Mutating a minibinder against a TetR family regulator

The target is a TetR family transcriptional regulator from Microbacteriaceae, possibly just one domain of it: MTAEQRRPYDSSRRREDAAGTRAAILDAALELFSTKGYATVTVAEIAAHAGVSLRTVYSSAGGKPELLAAVIARAESSSGGEEVIDRVKELNNPSAVLAALAKGTREGNERSQAIFELARSTASMPEALEIRASLIRRYAELLDVAAGHLMDIDALIPSMTSREAGEILWFCFGVDAWTTTTRDLRKSWAEAERWLLRRAQSMLLR

The starting design is a 75-residue minibinder: SKKKEKSKLYEKFYKKYKKKLKDAGLEKFPFPVSPDEPDYDNLLDLIDDEDDLEDFFASAYRRLLALFSSFFSSS

The predicted pose of the binder on its target:
């Protein structure tokens, strides 16, 4: 059979092509929102940039508010947060738990810088507020699981509650902590990781 | 005009689905495209009739519910 003949239809290939099309649309949206500013970008421009029809964008991913929300939500699902928490729960040494959190949250934040910056720069927009609030809640919930684990292994200083520990983990390893240490304090990612880890150890551990 | 008729039909479904979003706790989400936005005219040009418009809104509504459903289940 020659390579030039039409291949038989394959429904699994169509599903992969549709997923690839959606990813291309979201990549185009992220690039344009980041370079031109969310307010000025149109769905027609996103379609042109992704190499698809306008109808394809609306049917696959939606309009501009849906595209912003989907781009931001994709960052959360690809951040690796669940894997970090799974690893944390296997560890019983308090310092190793915090080191795994520092490494995992660094890697997630370093990988997703552009998307978190977009989420911050659109924070006042209604279409970003609800999805951003949900992402913050889920990030905090994962850190609360880690705080509960530190409590369960008796790692925390006396009188510290699980709630207080979770708040300190958020302060030390949340998105703003990484932005502050790498951009405002101009630390390298490795420097920021060590610095934030030491703060967390000092605040939390016996 | 054709565009004026489509615009009236669009506003009918826009109000209907804004109410559905309110009932789902998503009333502040600016869904789907506001008539004041630059994309509105291009979207109207894609729409052929009332059934096409309803399918557009229904599909968009389902996508939003799917996107947000996992985020609300933990509250």

The site is mostly helical. On the target, Tyr58 and its neighbors Leu54 and Arg55 meet the binder's second and third helices, while Thr42 and Val43 meet the second. Target Pro65, Glu66, Ala69 and Ala73, along with the stretch from Glu127 to Ser134, offer mixed nonpolar and acidic surface to a binder loop and the third helix.

All structures and binding effects here come from computed models of the complex, not from measurements. Each mutant is compared with the parent sequence, meaning the best design up to that point.

Q: What do V33I, L43F and F71L do together? Binder Val33, in a loop, grazes target Tyr58, and Leu43 in helix 2 rests against it. Binder Phe71 in helix 3 contacts target Ala73, Ile131 and Ser134.

A: The mutant is predicted to bind more tightly and becomes the parent sequence. Ile33 and Phe43 both sit against target Tyr58. Leu71 keeps target Ile131 and Ser134, while binder Leu67 takes over the Ala73 contact. Fuller burial of the tyrosine may explain the gain, though no single mutation can be credited.

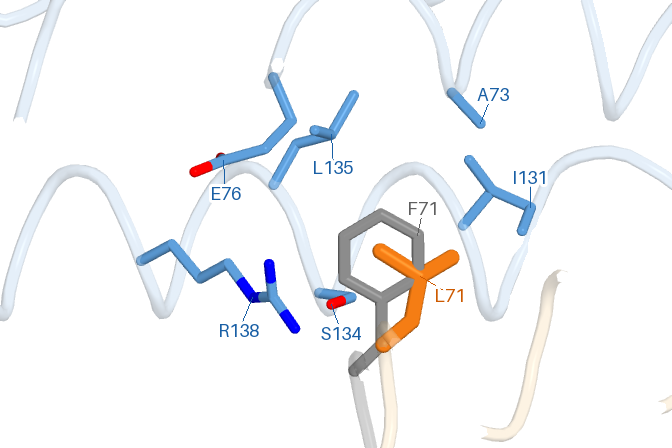
F71L near target Ala73, Ile131 and Ser134, with the old side chain in gray, the new one in orange and target residues in blue. In every panel, a dashed line is a polar contact in that particular model; the description keeps to bonds found in a majority of the models.

Q: How about K28L, I33T and L67Y? Binder Lys28, in the loop, brushes target Pro126, and Ile33 leans on target Tyr58. Binder Leu67 in helix 3 covers target Ala69, Ala70, Ala73 and Ile131.

A: The set is predicted to be tolerated, with little change, so the parent sequence stays. Leu28 reaches target Pro65, and Thr33 has no lasting contact. Tyr67 hydrogen-bonds to target Arg22 and touches Glu66 and Ala70, while binder Phe29 leaves target Pro65, Glu66 and Ala69. Gains and losses may cancel.

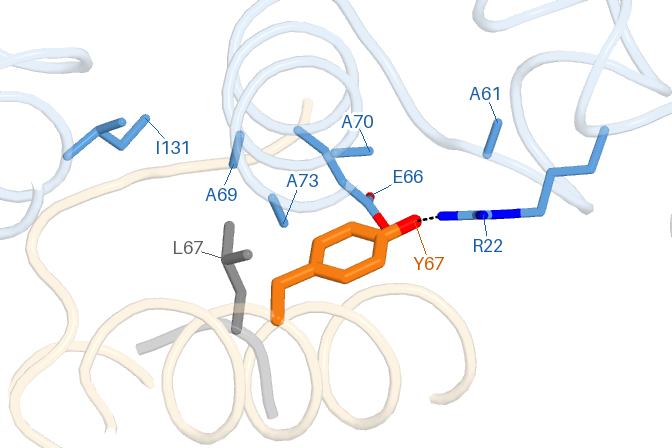
L67Y with target Arg22, Glu66, Ala69, Ala70, Ala73 and Ile131.

Q: What follows from D52N, R63L and S75W? In helix 3, binder Asp52 forms a salt bridge with target Arg55. Binder Arg63 forms one with target Glu66 and hydrogen-bonds to the backbone of Tyr58 and Ser59. The binder's terminal Ser75 has no regular partner.

A: Predicted binding is much weaker. Asn52 only skims target Arg55, Leu63 lies against target Ala61, and Trp75 hardly reaches target Glu141. Losing the charge pairs and backbone hydrogen bonds is the likely cost.

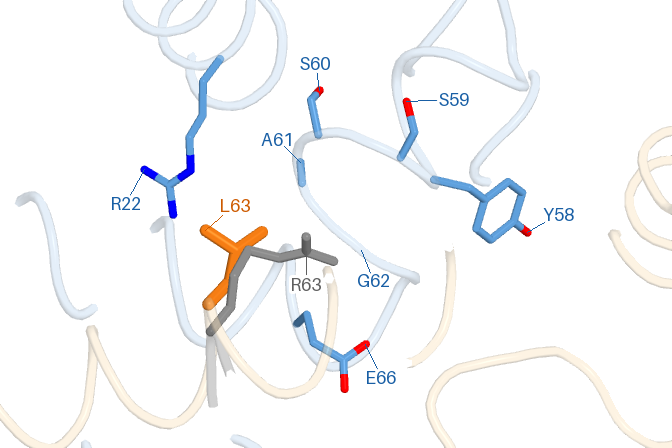
R63L with target Tyr58, Ser59, Ala61 and Glu66.

Q: What happens with L26M, D39F and F56L? The binder's loop residue Leu26 grazes target Glu130. Its Asp39, in helix 2, touches target Thr42 and Val43 and hydrogen-bonds to the backbone of Val43 and Ala44. Its Phe56, in helix 3, lies across target Arg55, Tyr58 and Ser59.

A: These mutations are predicted to be severely damaging. The binder cannot be placed reliably, so its new contacts are unknown. Plausibly, phenylalanine cannot replace the aspartate's hydrogen bonds, and leucine covers less than the ring at position 56.

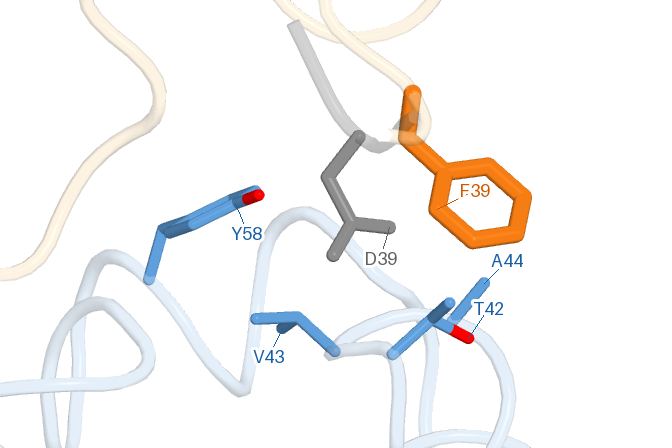
D39F, with the mutant laid onto the parent's pose, beside target Thr42, Val43, Ala44 and Tyr58.

Q: And P30Y, P38H and L64H? In the binder's loop, Pro30 nestles against target Pro65, Pro126 and Glu127, and Pro38 against target Thr42. Binder Leu64 in helix 3 brushes target Glu66.

A: Predicted binding is about the same, and the parent sequence is kept. None of the new side chains holds a contact, and binder Phe29 trades target Pro65, Glu66 and Ala69 for Glu130. The loop seems able to settle in more than one way.

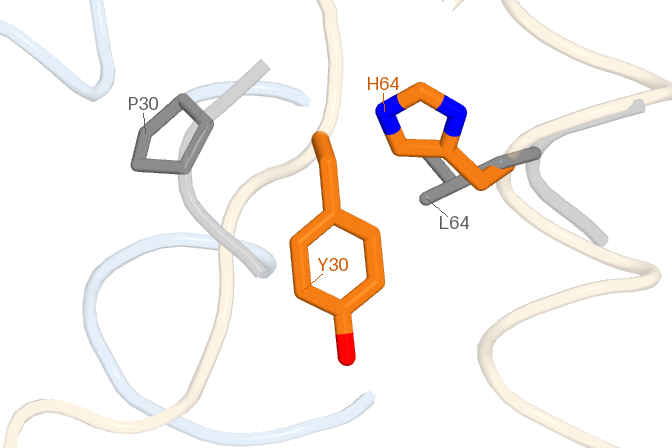
P30Y and L64H, with the old binder laid onto the new pose and no target residue near enough to draw.

Q: Does F31I matter? Binder Phe31 sits in the loop with no consistent target contact.

A: It is expected to hurt. Ile31 just reaches target Glu66, while binder Phe29 again swaps Pro65, Glu66 and Ala69 for target Glu130. Phe31 may help shape the loop, but the previous mutant tolerates the same swap, so the contacts do not fully explain this.

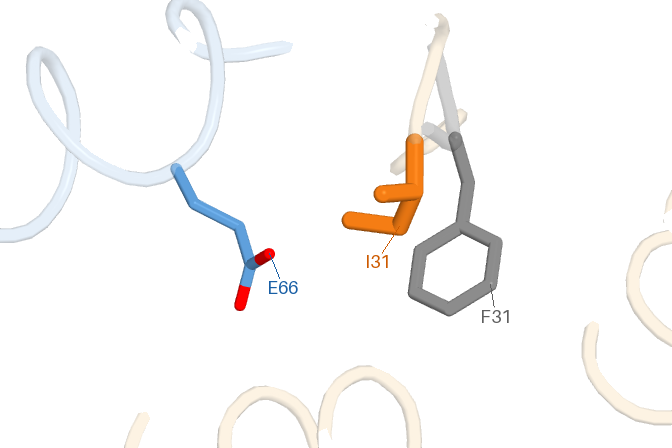
F31I beside target Glu66.

Q: What does F43V do? Binder Phe43 lies against target Tyr58.

A: It is predicted to destabilize the complex greatly. Val43 still touches the tyrosine, but binder Asp39 and Arg63 lose their close fit against target Thr42 and Glu66, respectively. The small, branched side chain probably fills the space poorly, unsettling other contacts.

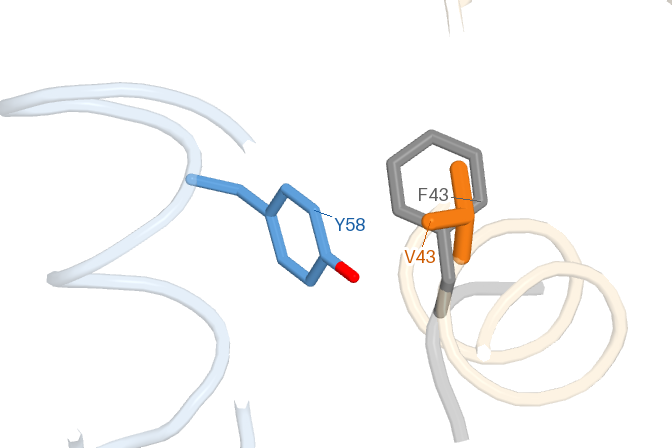
F43V beside target Tyr58.

Q: What about N42D? Binder Asn42, in helix 2, makes glancing contact with target Leu54.

A: Predicted binding is stronger, and Asp42 joins the parent sequence. Its contact with Leu54 is just as faint, so the contacts offer no explanation. Longer-range attraction to target Arg55 is one possibility.

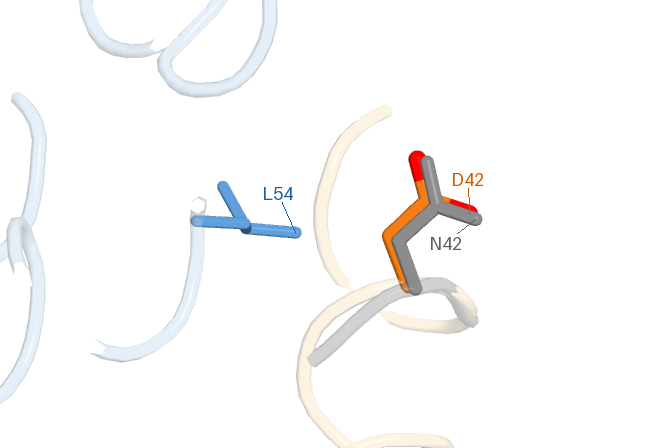
N42D beside target Leu54.

Q: How does F43H fare? It exchanges the binder's phenyl ring at target Tyr58 for an imidazole.

A: The mutant is predicted to bind far more weakly. His43 still meets Tyr58 and binder Ile33 picks up target Gly63, but binder Arg63 loses its hydrogen bond to the Tyr58 backbone. A smaller, more polar ring seems a poor match here.

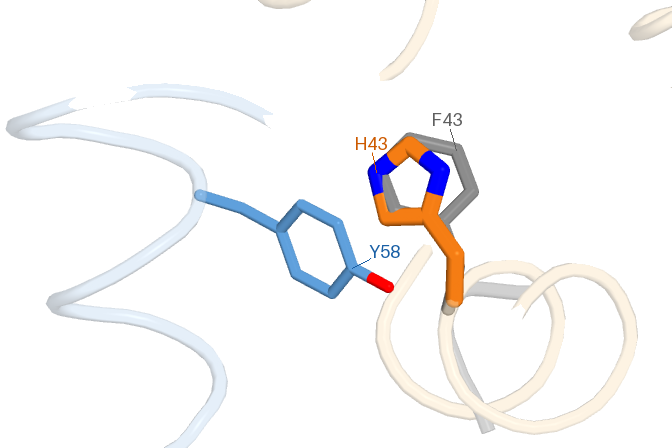
F43H beside target Tyr58.

Q: What comes of F29H, F43Y and L46V? Binder Phe29 contacts target Pro65, Glu66, Ala69 and Glu127, and Phe43 contacts target Tyr58. Binder Leu46, in helix 2, touches target Leu54, Arg55 and Tyr58, and its backbone hydrogen-bonds to Arg55.

A: The combination is predicted to be damaging. Tyr43 and Val46 keep the old partners, but His29 moves to target Glu130. Binder Pro30 slips off target Pro126, Leu64 leaves target Glu66, and Arg63 loses its bond to the Tyr58 backbone. Loop rearrangement may contribute, though the mutations cannot be separated here.

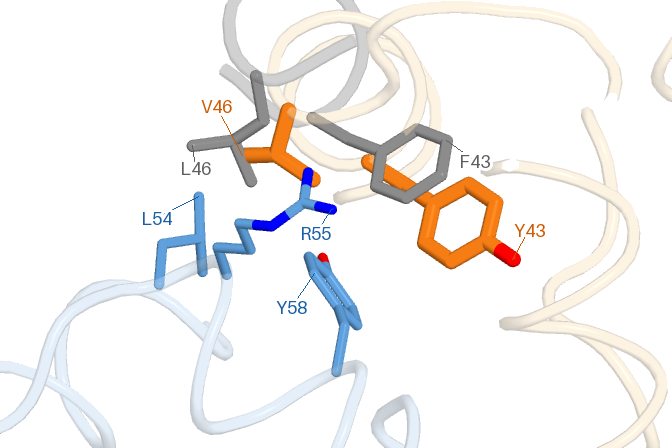
L46V and F43Y with target Leu54, Arg55 and Tyr58.

Q: What is the effect of P30K? Binder Pro30 sits among target Pro65, Pro126 and Glu127.

A: It is expected to hurt badly. Lys30 only grazes Glu127 despite their opposite charges. Binder Phe29 loses target Pro65 and Glu66, and binder Leu64 also loses Glu66. Since a mutant carrying Tyr30 is tolerated, the trouble may be lysine's flexible, charged chain more than the missing proline.

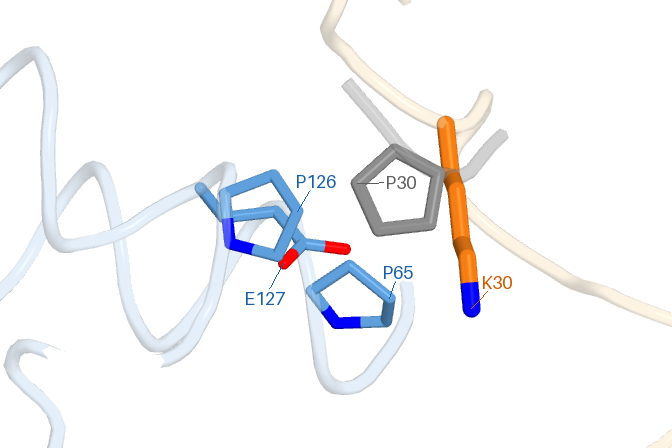
P30K with target Pro65, Pro126 and Glu127.

Q: How do I33W, F43V and L67W combine? Binder Ile33 and Phe43 both contact target Tyr58, and binder Leu67 covers target Ala69, Ala70, Ala73 and Ile131.

A: Predicted binding is far weaker, and no dependable bound arrangement emerges. F43V is already very costly alone, so the tryptophans may add crowding but cannot be judged separately.

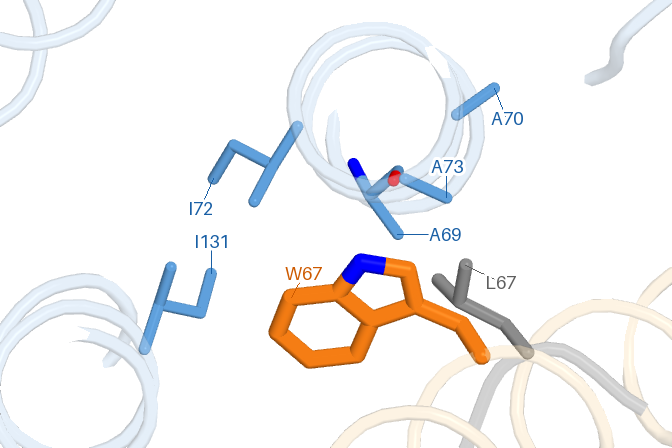
L67W with target Ala69, Ala70, Ile72, Ala73 and Ile131.

Q: What about F29M alone? The ring of binder Phe29 touches target Pro65, Glu66, Ala69 and Glu127.

A: This mutant is predicted to bind more weakly. Met29 goes to target Ile131, which binder Leu71 gives up, and binder Pro30 and Leu64 lose target Pro126 and Glu66, respectively. A rigid phenyl ring may position the loop better than a flexible chain.

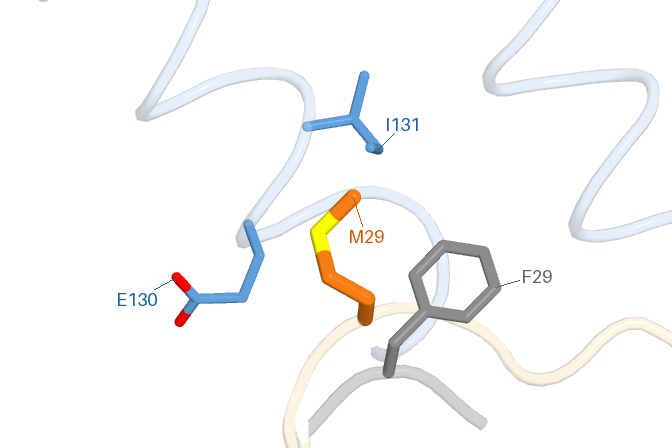
F29M, with the old binder laid onto the new pose, near target Glu130 and Ile131.

Q: Where do F43I, L67I and F72Y lead? Binder Phe43 meets target Tyr58, and Leu67 meets the target's alanine patch and Ile131. Binder Phe72, in helix 3, skims target Glu130, Arg137 and Arg138.

A: They are predicted to destabilize the complex sharply. Tyr72 gains a hydrogen bond to Glu130, while Ile67 keeps the alanines but loses Ile131. Ile43 still touches Tyr58, but binder Ile33 does not, and binder Asp39 abandons target Thr42 and the Val43 backbone to hydrogen-bond with that tyrosine. Disruption around Tyr58 probably outweighs the gains.

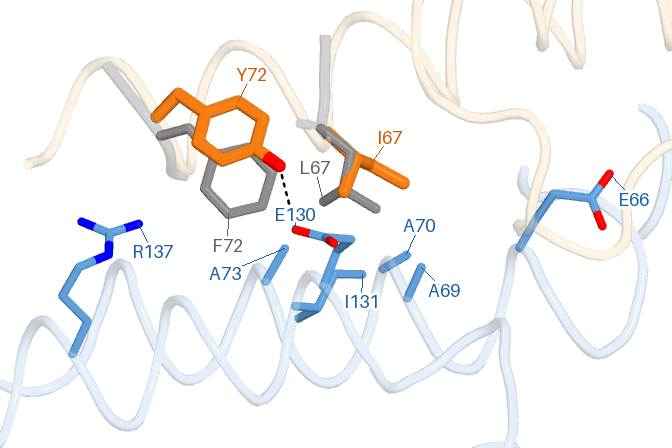
L67I and F72Y with target Ala69, Ala70, Ala73, Glu130 and Ile131.

Q: What does F43Y do by itself? It adds a hydroxyl to the binder ring that faces target Tyr58.

A: It is predicted to be highly damaging, more so than alongside F29H and L46V, so these effects do not simply add. Tyr43 still rests on Tyr58, and the contacts reveal no cause. The hydroxyl may lack room or be costly to bury.

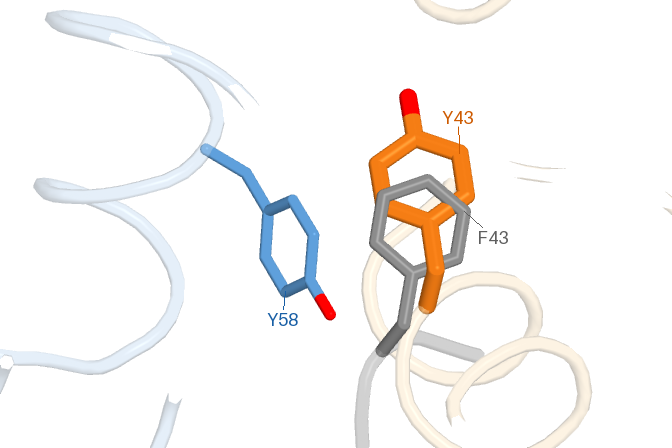
F43Y beside target Tyr58.

Q: What about D42E, F56N and S73G? Binder Asp42 brushes target Leu54, and Phe56 spans target Arg55, Tyr58 and Ser59. Binder Ser73, in helix 3, just reaches target Arg138.

A: The mutant is predicted to bind much more weakly, with no trustworthy placement on the target. Both mutants that replace Phe56 end this way, which suggests its ring matters, though neither isolates it. Glycine could also loosen the helix.

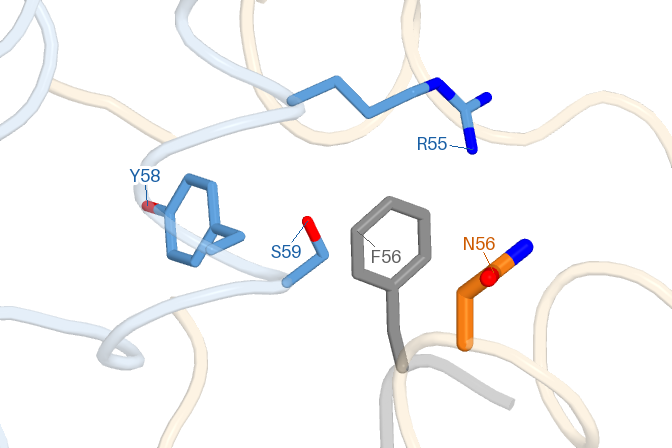
F56N with target Arg55, Tyr58 and Ser59.

Q: What happens with P38S, A60S and Y61F? In this parent sequence, binder Pro38 in the loop and Tyr61 in helix 3 have no persistent target contact. Binder Ala60 lightly touches target Glu66.

A: The set is predicted to be advantageous and is carried forward. Binder Ser60 hydrogen-bonds to Glu66, Ser38 grazes target Thr42, and Phe61 still has no partner. A small hydroxyl donor beside a carboxylate is a plausible source of the gain, but A60S is not tested alone.

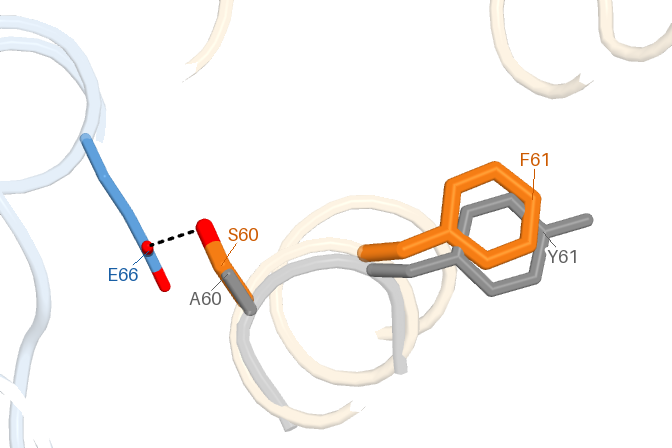
A60S and Y61F with target Glu66.

The best design carries V33I, P38S, N42D, L43F, A60S, Y61F and F71L. It has a confidently modelled interface and is predicted to bind far more tightly than the start. Its sequence is: SKKKEKSKLYEKFYKKYKKKLKDAGLEKFPFPISPDESDYDDFLDLIDDEDDLEDFFASSFRRLLALFSSLFSSS

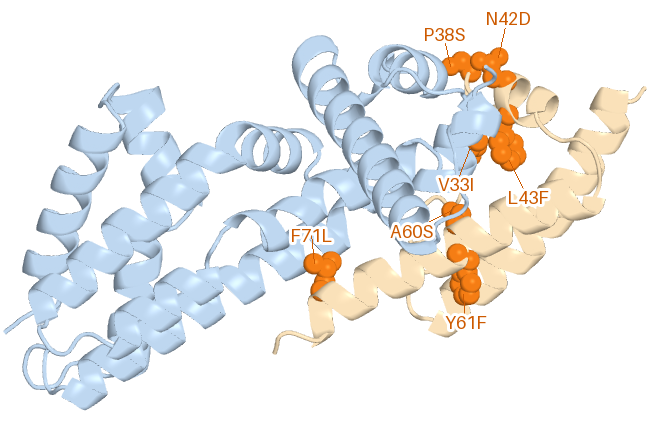
The whole final complex, with the target in pale blue, the binder in pale orange and side chains that differ from the start as orange spheres.

The predictions favor a binder that surrounds target Tyr58 with nonpolar side chains, here Ile33, Phe43, Leu46 and Phe56. Position 43 shows the clearest preference: valine, histidine and tyrosine each keep the contact, yet all are predicted to do far worse than phenylalanine. A second nonpolar region sets binder Phe29 and Pro30 against target Pro65 and Glu127, and binder Leu67, Phe68 and Leu71 around target Ile131.

The favored polar contacts pair binder Arg63 and Ser60 with target Glu66, binder Asp52 with target Arg55, and binder Ser74 with target Arg138. Binder Asp39 and Arg63 also hydrogen-bond to the target's backbone, and aspartate is preferred over asparagine at binder position 42. The predictions argue against lysine at binder position 30, methionine at 29 and isoleucine at 31. On the less direct evidence of combined mutations, they also discourage removing the binder's Phe56 ring or the charges of its Asp39, Asp52 and Arg63.